The chemical problem at this site is to cover a patch where cysteines and aromatic rings lie among acidic and polar loop residues, without leaving polar groups buried and unpaired. The target is peptide methionine sulfoxide reductase MsrA from Pseudomonadota, an enzyme that repairs oxidized methionine, and the binder is a nanobody. All structures and binding effects described here are computed, and none is measured.

Target sequence: MTQQAIFAGGCFWCVEAVFNQIKGVEKATSGYINGTTENPTYKEVCTGETGHAEAVKVEFDATVISYEKLLDIFFSIHNPTQLNHQGEDVGTQYRTGIYYLNDEQEQLANKKIAELQPHFAEKIVTEVLPAQTFYPAEDYHQGYLLQNPQNSYCNLVATPKFLKAKVKFEEIWK

Starting nanobody: QVQLQESGGGLVQAGGSLRLSCAASGNTDLTYAMGWYRQAPGKEREFVAAIAYQGYTLYADSVKGRFTISRDNAKNTVYLQMNSLKPEDTAVYYCASGRGEYWGQGTQVTVSS

Modelled complex:
Amino acid sequence: MTQQAIFAGGCFWCVEAVFNQIKGVEKATSGYINGTTENPTYKEVCTGETGHAEAVKVEFDATVISYEKLLDIFFSIHNPTQLNHQGEDVGTQYRTGIYYLNDEQEQLANKKIAELQPHFAEKIVTEVLPAQTFYPAEDYHQGYLLQNPQNSYCNLVATPKFLKAKVKFEEIWK
Amino acid sequence: QVQLQESGGGLVQAGGSLRLSCAASGNTDLTYAMGWYRQAPGKEREFVAAIAYQGYTLYADSVKGRFTISRDNAKNTVYLQMNSLKPEDTAVYYCASGRGEYWGQGTQVTVSS
Repeated sequence: MTQQAIFAGGCFWCVEAVFNQIKGVEKATSGYINGTTENPTYKEVCTGETGHAEAVKVEFDATVISYEKLLDIFFSIHNPTQLNHQGEDVGTQYRTGIYYLNDEQEQLANKKIAELQPHFAEKIVTEVLPAQTFYPAEDYHQGYLLQNPQNSYCNLVATPKFLKAKVKFEEIWK
Repeated sequence: QVQLQESGGGLVQAGGSLRLSCAASGNTDLTYAMGWYRQAPGKEREFVAAIAYQGYTLYADSVKGRFTISRDNAKNTVYLQMNSLKPEDTAVYYCASGRGEYWGQGTQVTVSS
């Protein structure tokens, strides 16, 4: 049974690439969510004026992988204590967030945050909010990390995160 | 296509100051975050500072309180004011726009003791 989950953990290139490699994830799509404008472009979102977060929509087979496991992956691939930046990427579009589609997802997200908080010296600032309309990002953003090995940001920032995730989740890696 | 051009590098004695500029040219909307990176000989390129289009800033711990990043969106220009320079600040400084899509050629900063 295919379900959806929506996460914001900074730049969506790395987050998308990781989730697309997880057994039970059918597709991860980069996009924008929970802002105040309709049909935003990447350029508009980069201004920080649309209110949208960069996010990834994960379509998954709940008989193969649980939402709780997706939460484990999400929190392992970004710093959830950073407000209005992720690593070196500065701007409100890079905030940490979980945009739930039902009450169970909300409850599980809040439970996971409570369980993880003792492992962080600073407060987890991940927002847990109802999902608004998810707007897929432009086609060139989809699959960007693996298709653009020459990009300097990918080499310095995104690929190290991706490779670390591959090691950590080897048992469920495609 | 966007081109980034740094200026303002040079030789300075420890404790001195320099101001770097990065001007963007070409048909571009620079709504991206802009930043400065540096690379010392034999070292990996490291983050120095970044500024969002809205003006939010972020600094590496090694430069906090000494360096100030600013931008003039009307001129598509980003600045790095470097005060209280130390020999360990010696590096080639690179301007970047977006997530690594555009990089300048770099400007040398050399701080003598």

Numbering runs sequentially along each chain rather than by an antibody scheme. Each round makes one edit to the running best and is judged against it.

In round 1, Gln54Ser in CDR2 appears, in this model, to leave the binder worse at binding the target. Glutamine lies against the target's Gly48 and hydrogen bonds to its backbone, whereas serine only grazes target Thr47. The shorter side chain probably cannot span the gap, and new contacts of the binder's Ala50 and Tyr56 with target Val90 do not compensate. Gln54 stays.

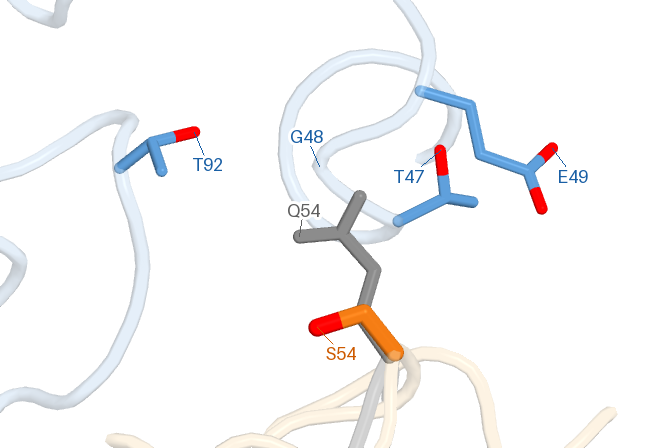
Gln54Ser near target Thr47, Gly48, Glu49 and Thr92, with the old side chain gray, the new one orange and target residues blue. Dashes in these pictures mark polar contacts in a single prediction; only those that persist from model to model count as bonds in the text.

In round 2, once Gly98Pro is adopted in CDR3, the binder is predicted to bind more tightly. Glycine makes no consistent contact, while the proline ring rests on the target's Tyr153. Proline offers a nonpolar face to the aromatic ring and restricts the loop backbone, and either effect could help. This variant becomes the running best.

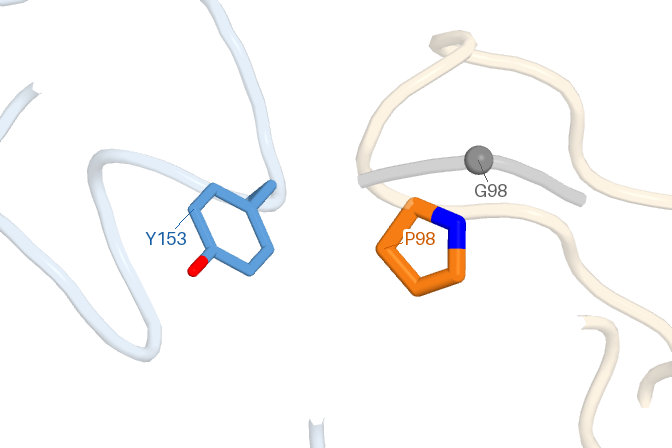
Gly98Pro beside target Tyr153, with the old binder laid onto the new pose.

In round 3, when Tyr56Phe is put into CDR2, computed affinity falls. Tyrosine touches the target's Asn84 and Thr92, but phenylalanine keeps only Thr92. The hydroxyl may supply reach and polarity suited to the asparagine, although no hydrogen bond is seen. The edit is dropped.

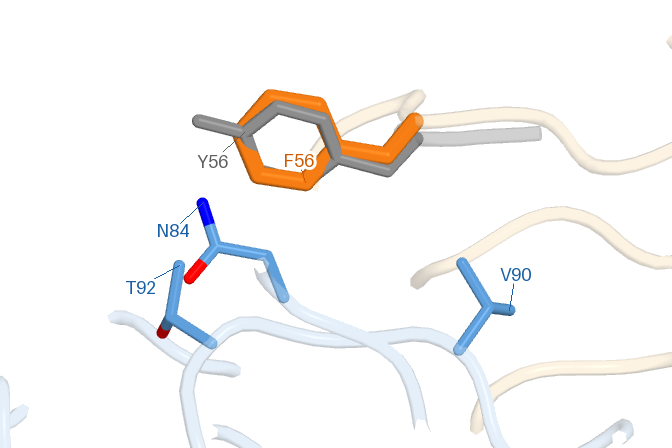
Tyr56Phe with target Asn84, Val90 and Thr92.

In round 4, with Tyr56Trp installed, the design is expected to prove an inferior binder. The indole only skims target Asn84, Val90 and Thr92, giving up the closer fit of tyrosine. Taken with round 3, this suggests that the position suits the particular shape of a phenol more than aromatic surface in general. Tyr56 remains.

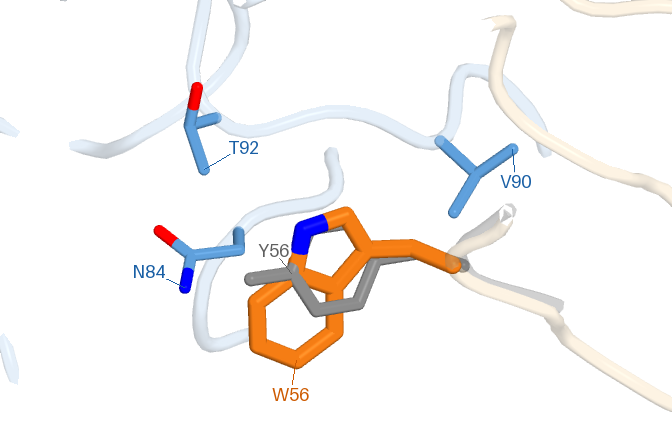
Tyr56Trp alongside target Asn84, Val90 and Thr92.

In round 5, Arg99Tyr in CDR3 leaves the modelled binder far worse at binding. Arginine lies among the target's Cys11, Trp13, Tyr42 and Tyr153, hydrogen bonds to Tyr42 and Tyr94, and forms a salt bridge with Glu54. Tyrosine keeps the packing and hydrogen bonds to Glu54 and Tyr94, but carries no positive charge. The loss of the ion pair in this aromatic pocket is a likely cause, and Arg99 is retained.

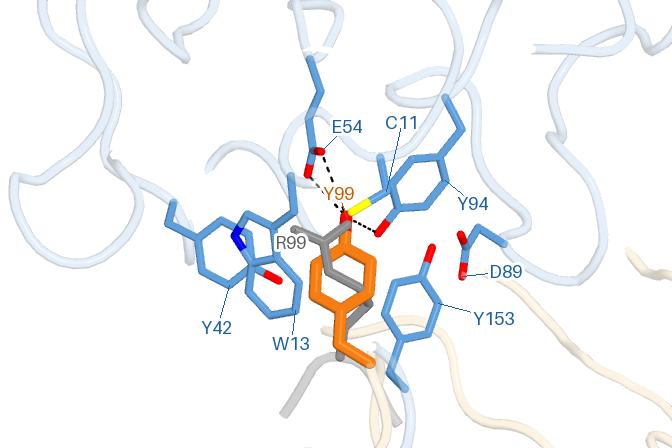
Arg99Tyr among target Cys11, Trp13, Tyr42, Glu54, Asp89, Tyr94 and Tyr153.

In round 6, the Thr57Phe variant, edited in CDR2, is predicted to bind more loosely. Both side chains merely brush the target's Val90, and the binder's neighboring Leu58 loses contact with target Glu88. The ring gains no useful surface and may nudge the adjacent backbone. The running best is unchanged.

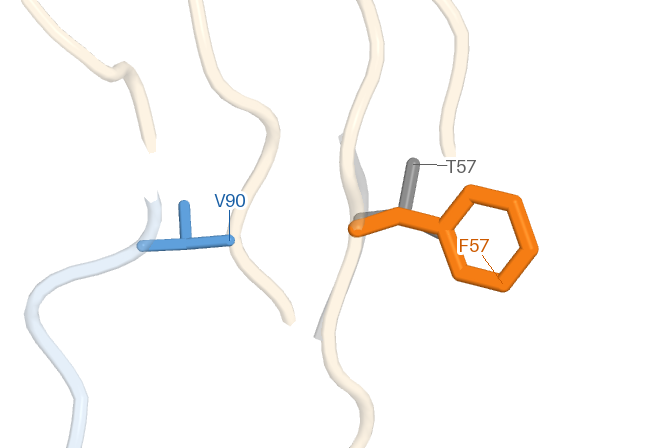
Thr57Phe near target Val90.

In round 7, putting Arg99Gly into the binder makes predicted affinity fall sharply. The model no longer places the nanobody on the target reliably. Glycine has no side chain to fill the pocket or pair with target Glu54, so the binder has presumably lost its anchor. The edit is discarded.

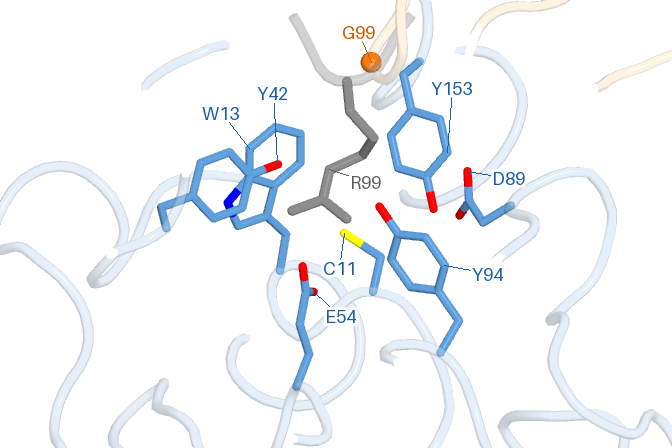
Arg99Gly with target Cys11, Trp13, Tyr42, Glu54, Asp89, Tyr94 and Tyr153.

In round 8, with Asp29Glu installed in CDR1, the design is expected to be a roughly equivalent binder. Aspartate forms a salt bridge with the target's Lys43 in the starting design, but in the running best it makes only glancing contact, as does glutamate. The binder's Gln54 also loses its hydrogen bond to target Gly48, with no evident net cost. Asp29 is kept.

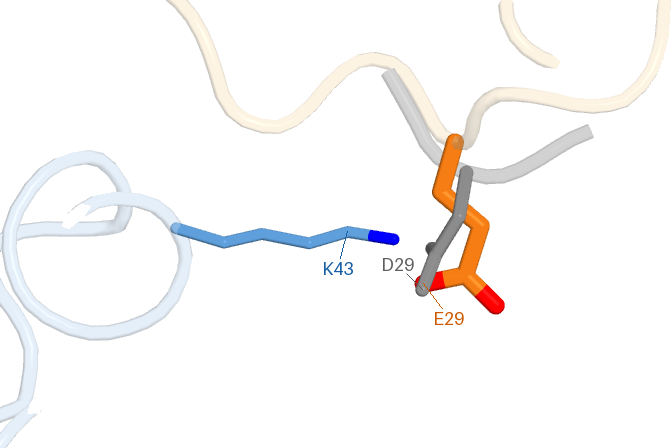
Asp29Glu beside target Lys43.

In round 9, Tyr32Asp in CDR1 appears to leave the modelled binder better at binding. Tyrosine sits against the target's Tyr42 and Cys46, which aspartate scarcely reaches, and the binder's Arg99 loses its hydrogen bond to Tyr42. These contacts do not explain the gain, though a small acid might relieve crowding or complement the binder's own arginine. Asp32 joins Pro98 in the running best.

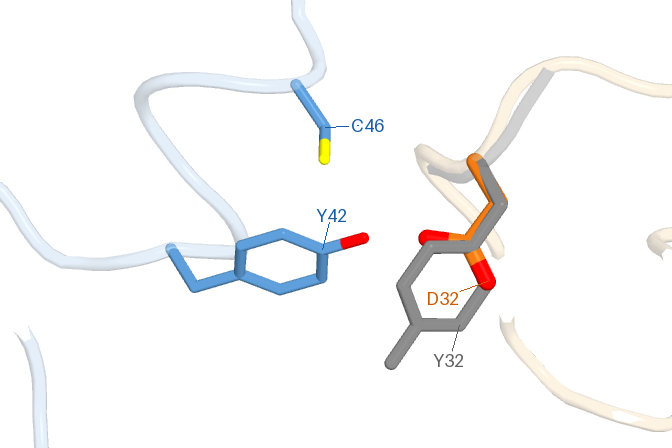
Tyr32Asp near target Tyr42 and Cys46.

In round 10, once Ile51Phe is adopted in CDR2, predicted binding becomes much looser. Isoleucine has only marginal contact with the target's Val90, yet the variant yields no dependable complex. This position usually points into the nanobody core, so a larger ring may distort the base of the loop. Ile51 stays.

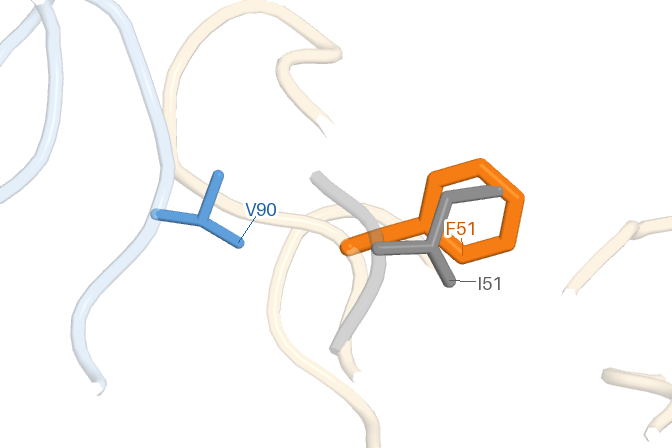
Ile51Phe near target Val90, with the variant laid onto the earlier design's pose.

In round 11, when Tyr53Arg is put into CDR2, computed affinity drops steeply. Either residue contacts the target's Thr47, and the binder's Asp32 gains contact with target Cys46. However, hydrogen bonds disappear from binder Thr31 to target Lys43, from binder Gln54 to target Thr92, and from binder Glu101 to target Asn151. Replacing the flat ring with a flexible cation seems to unsettle the wider interface, and the edit is not kept.

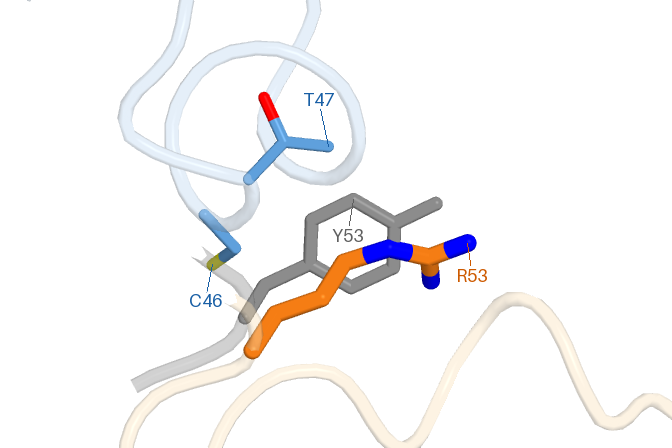
Tyr53Arg beside target Cys46 and Thr47.

In round 12, with Thr31Asn installed in CDR1, the design is predicted to prove a superior binder. Like threonine, asparagine hydrogen bonds to the backbone of the target's Lys43 and lies against Lys43, Cys46 and Thr47. The differences arise next door, where the binder's Asp32 now meets target Cys46 and hydrogen bonds to target Tyr94, and its Ala33 settles on target Val90. Asparagine may let the loop seat more closely, and it is carried forward.

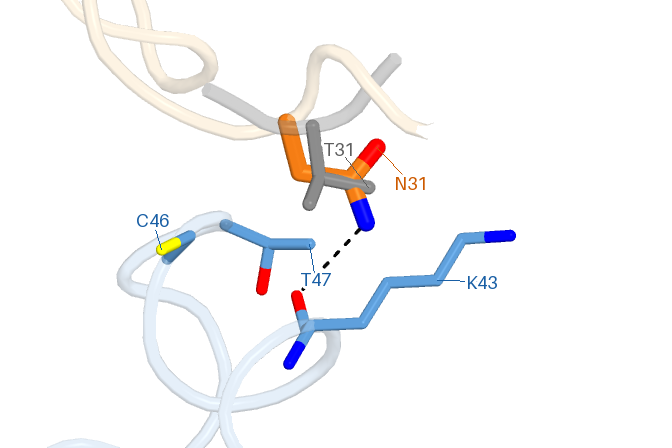
Thr31Asn with target Lys43, Cys46 and Thr47.

In round 13, Glu101Tyr in CDR3 appears in the model to make the binder far worse at binding. Glutamate hydrogen bonds to the target's Asn151 and to both the side chain and backbone of Ser152. Tyrosine touches these residues but makes none of those bonds, and the binder's Asn31 slips away from target Cys46. This polar edge apparently needs hydrogen bond acceptors more than bulk, and Glu101 remains.

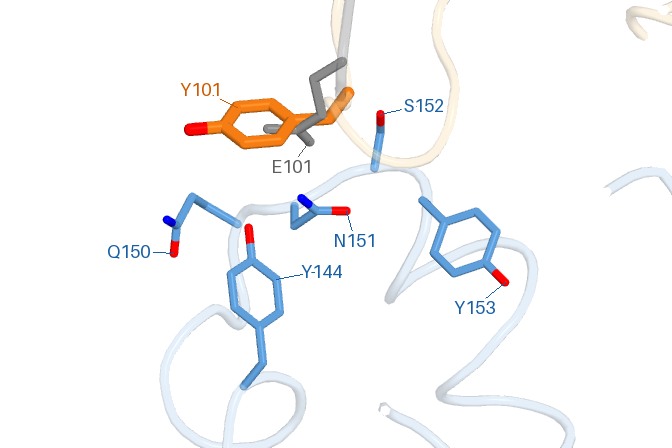
Glu101Tyr near target Tyr144, Gln150, Asn151, Ser152 and Tyr153.

In round 14, the Arg99Met variant is predicted to bind far more loosely. No trustworthy binding geometry emerges. Methionine resembles the aliphatic stem of arginine but cannot replace its bonds to target Tyr42, Glu54 and Tyr94, which suggests that a long, flexible chain is not enough. The edit is set aside.

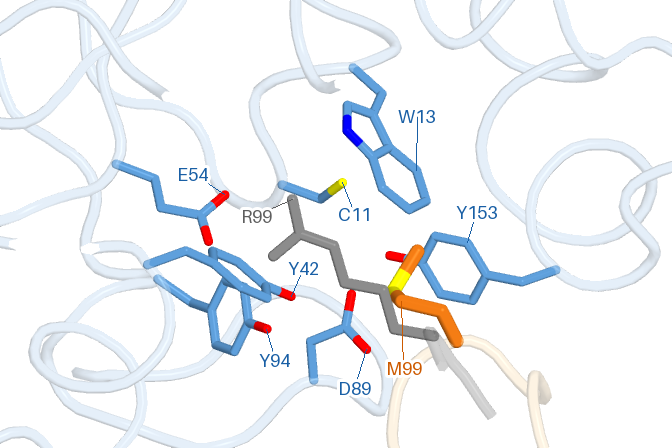
Arg99Met, laid onto the earlier design's pose, among target Cys11, Trp13, Tyr42, Glu54, Asp89, Tyr94 and Tyr153.

In round 15, introducing Ile51Trp lowers computed affinity greatly. Isoleucine has no persistent target contact in the running best, and the variant's placement is uncertain. As with phenylalanine, the likely cost is excess bulk within the nanobody itself. Ile51 is again retained.

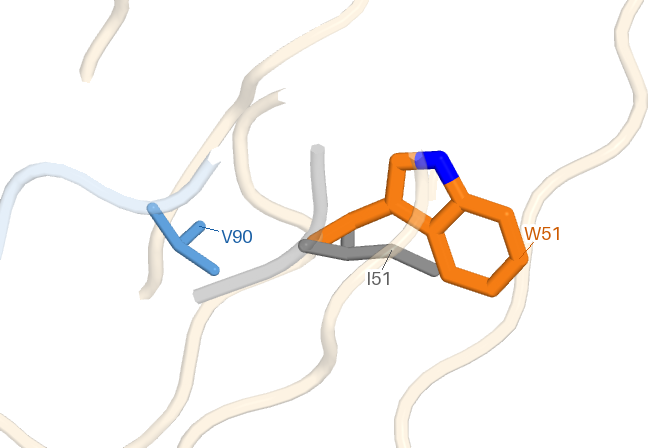
Ile51Trp near target Val90, with the variant laid onto the earlier design's pose.

In round 16, with Arg99Glu installed, the design is expected to be a far inferior binder. The model finds no convincing way to dock it. In the earlier arrangement the new carboxylate would face the target's Glu54, plausibly turning attraction into repulsion. The running best stands.

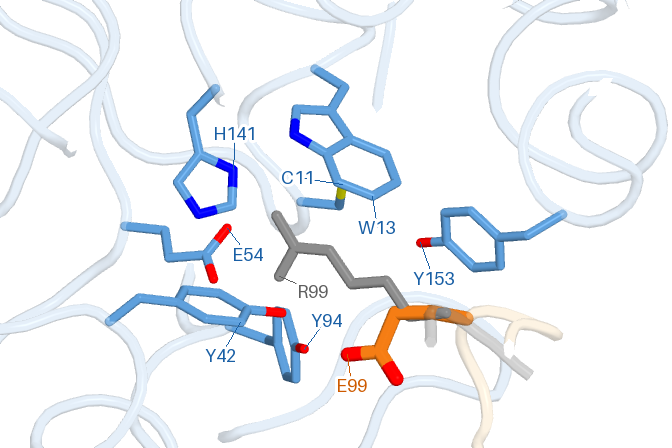
Arg99Glu, laid onto the earlier design's pose, among target Cys11, Trp13, Tyr42, Glu54, Tyr94, His141 and Tyr153.

In round 17, Ala50Trp in CDR2 leaves the binder, as modelled, much worse at binding. Alanine lightly touches the target's Glu88 and Val90, while the tryptophan variant has no well-defined bound position. There is probably too little room for an indole against this target loop. Ala50 is kept.

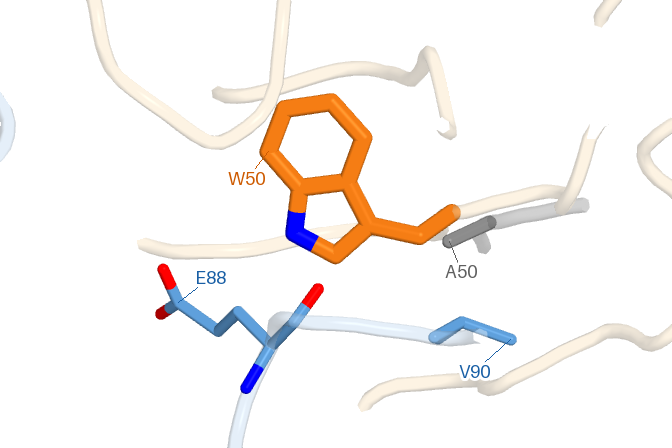
Ala50Trp beside target Glu88 and Val90.

In round 18, once Arg99His is adopted, the binder is predicted to hold the target far more loosely. Histidine contacts target Cys11, Trp13, Tyr94 and Tyr153, hydrogen bonds to Asp89, and makes a backbone hydrogen bond to Asn151. Being shorter and mostly neutral, it forms no salt bridge with Glu54, the interaction missing from every replacement tried here. The binder's Ala33, Tyr37 and Gln54 also lose contacts, although Leu58 regains one. Arg99 stays.

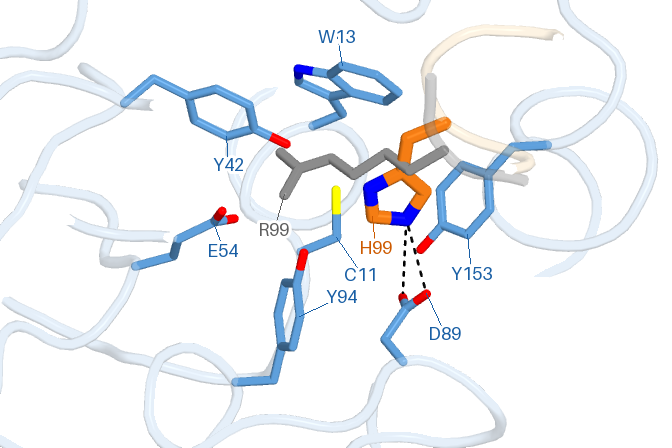
Arg99His among target Cys11, Trp13, Tyr42, Glu54, Asp89, Tyr94 and Tyr153.

The best design overall is that of round 12, carrying Thr31Asn, Tyr32Asp and Gly98Pro. It is predicted to bind far better than the starting nanobody, and its interface is modelled with confidence.

Final nanobody: QVQLQESGGGLVQAGGSLRLSCAASGNTDLNDAMGWYRQAPGKEREFVAAIAYQGYTLYADSVKGRFTISRDNAKNTVYLQMNSLKPEDTAVYYCASPRGEYWGQGTQVTVSS

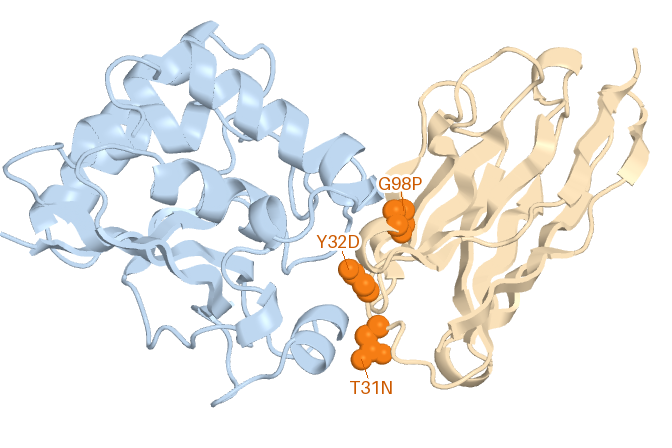
The whole final complex, with the target pale blue, the binder pale orange and side chains that differ from the start as orange spheres.

The predictions favor a binder anchored by arginine at position 99, whose reach and charge suit the target's aromatic pocket and Glu54. They also favor proline at 98, although its contact with target Tyr153 is not prominent in the final model, and glutamate at 101 to accept hydrogen bonds from target Asn151 and Ser152. In CDR1 they prefer compact polar residues, with Asn31 bonding to the backbone of target Lys43 and Asp32 to target Gln93 and Tyr94. In CDR2 they prefer tyrosine at 53 against target Thr47, glutamine at 54 reaching Gly48 and Thr92, and tyrosine at 56 against Thr92. The binder's Ala33 and Ala52 cover target Val90, its Tyr37 and Phe47 meet Glu88, and its Leu58 meets His85, but these positions are untested. Lengthening the acid at 29 brings no predicted gain. The changes to avoid, on these predictions, are replacing Arg99, placing large aromatics at 50, 51, 57 or 101, shortening Gln54, putting arginine at 53, and exchanging the phenol at 56 for another ring.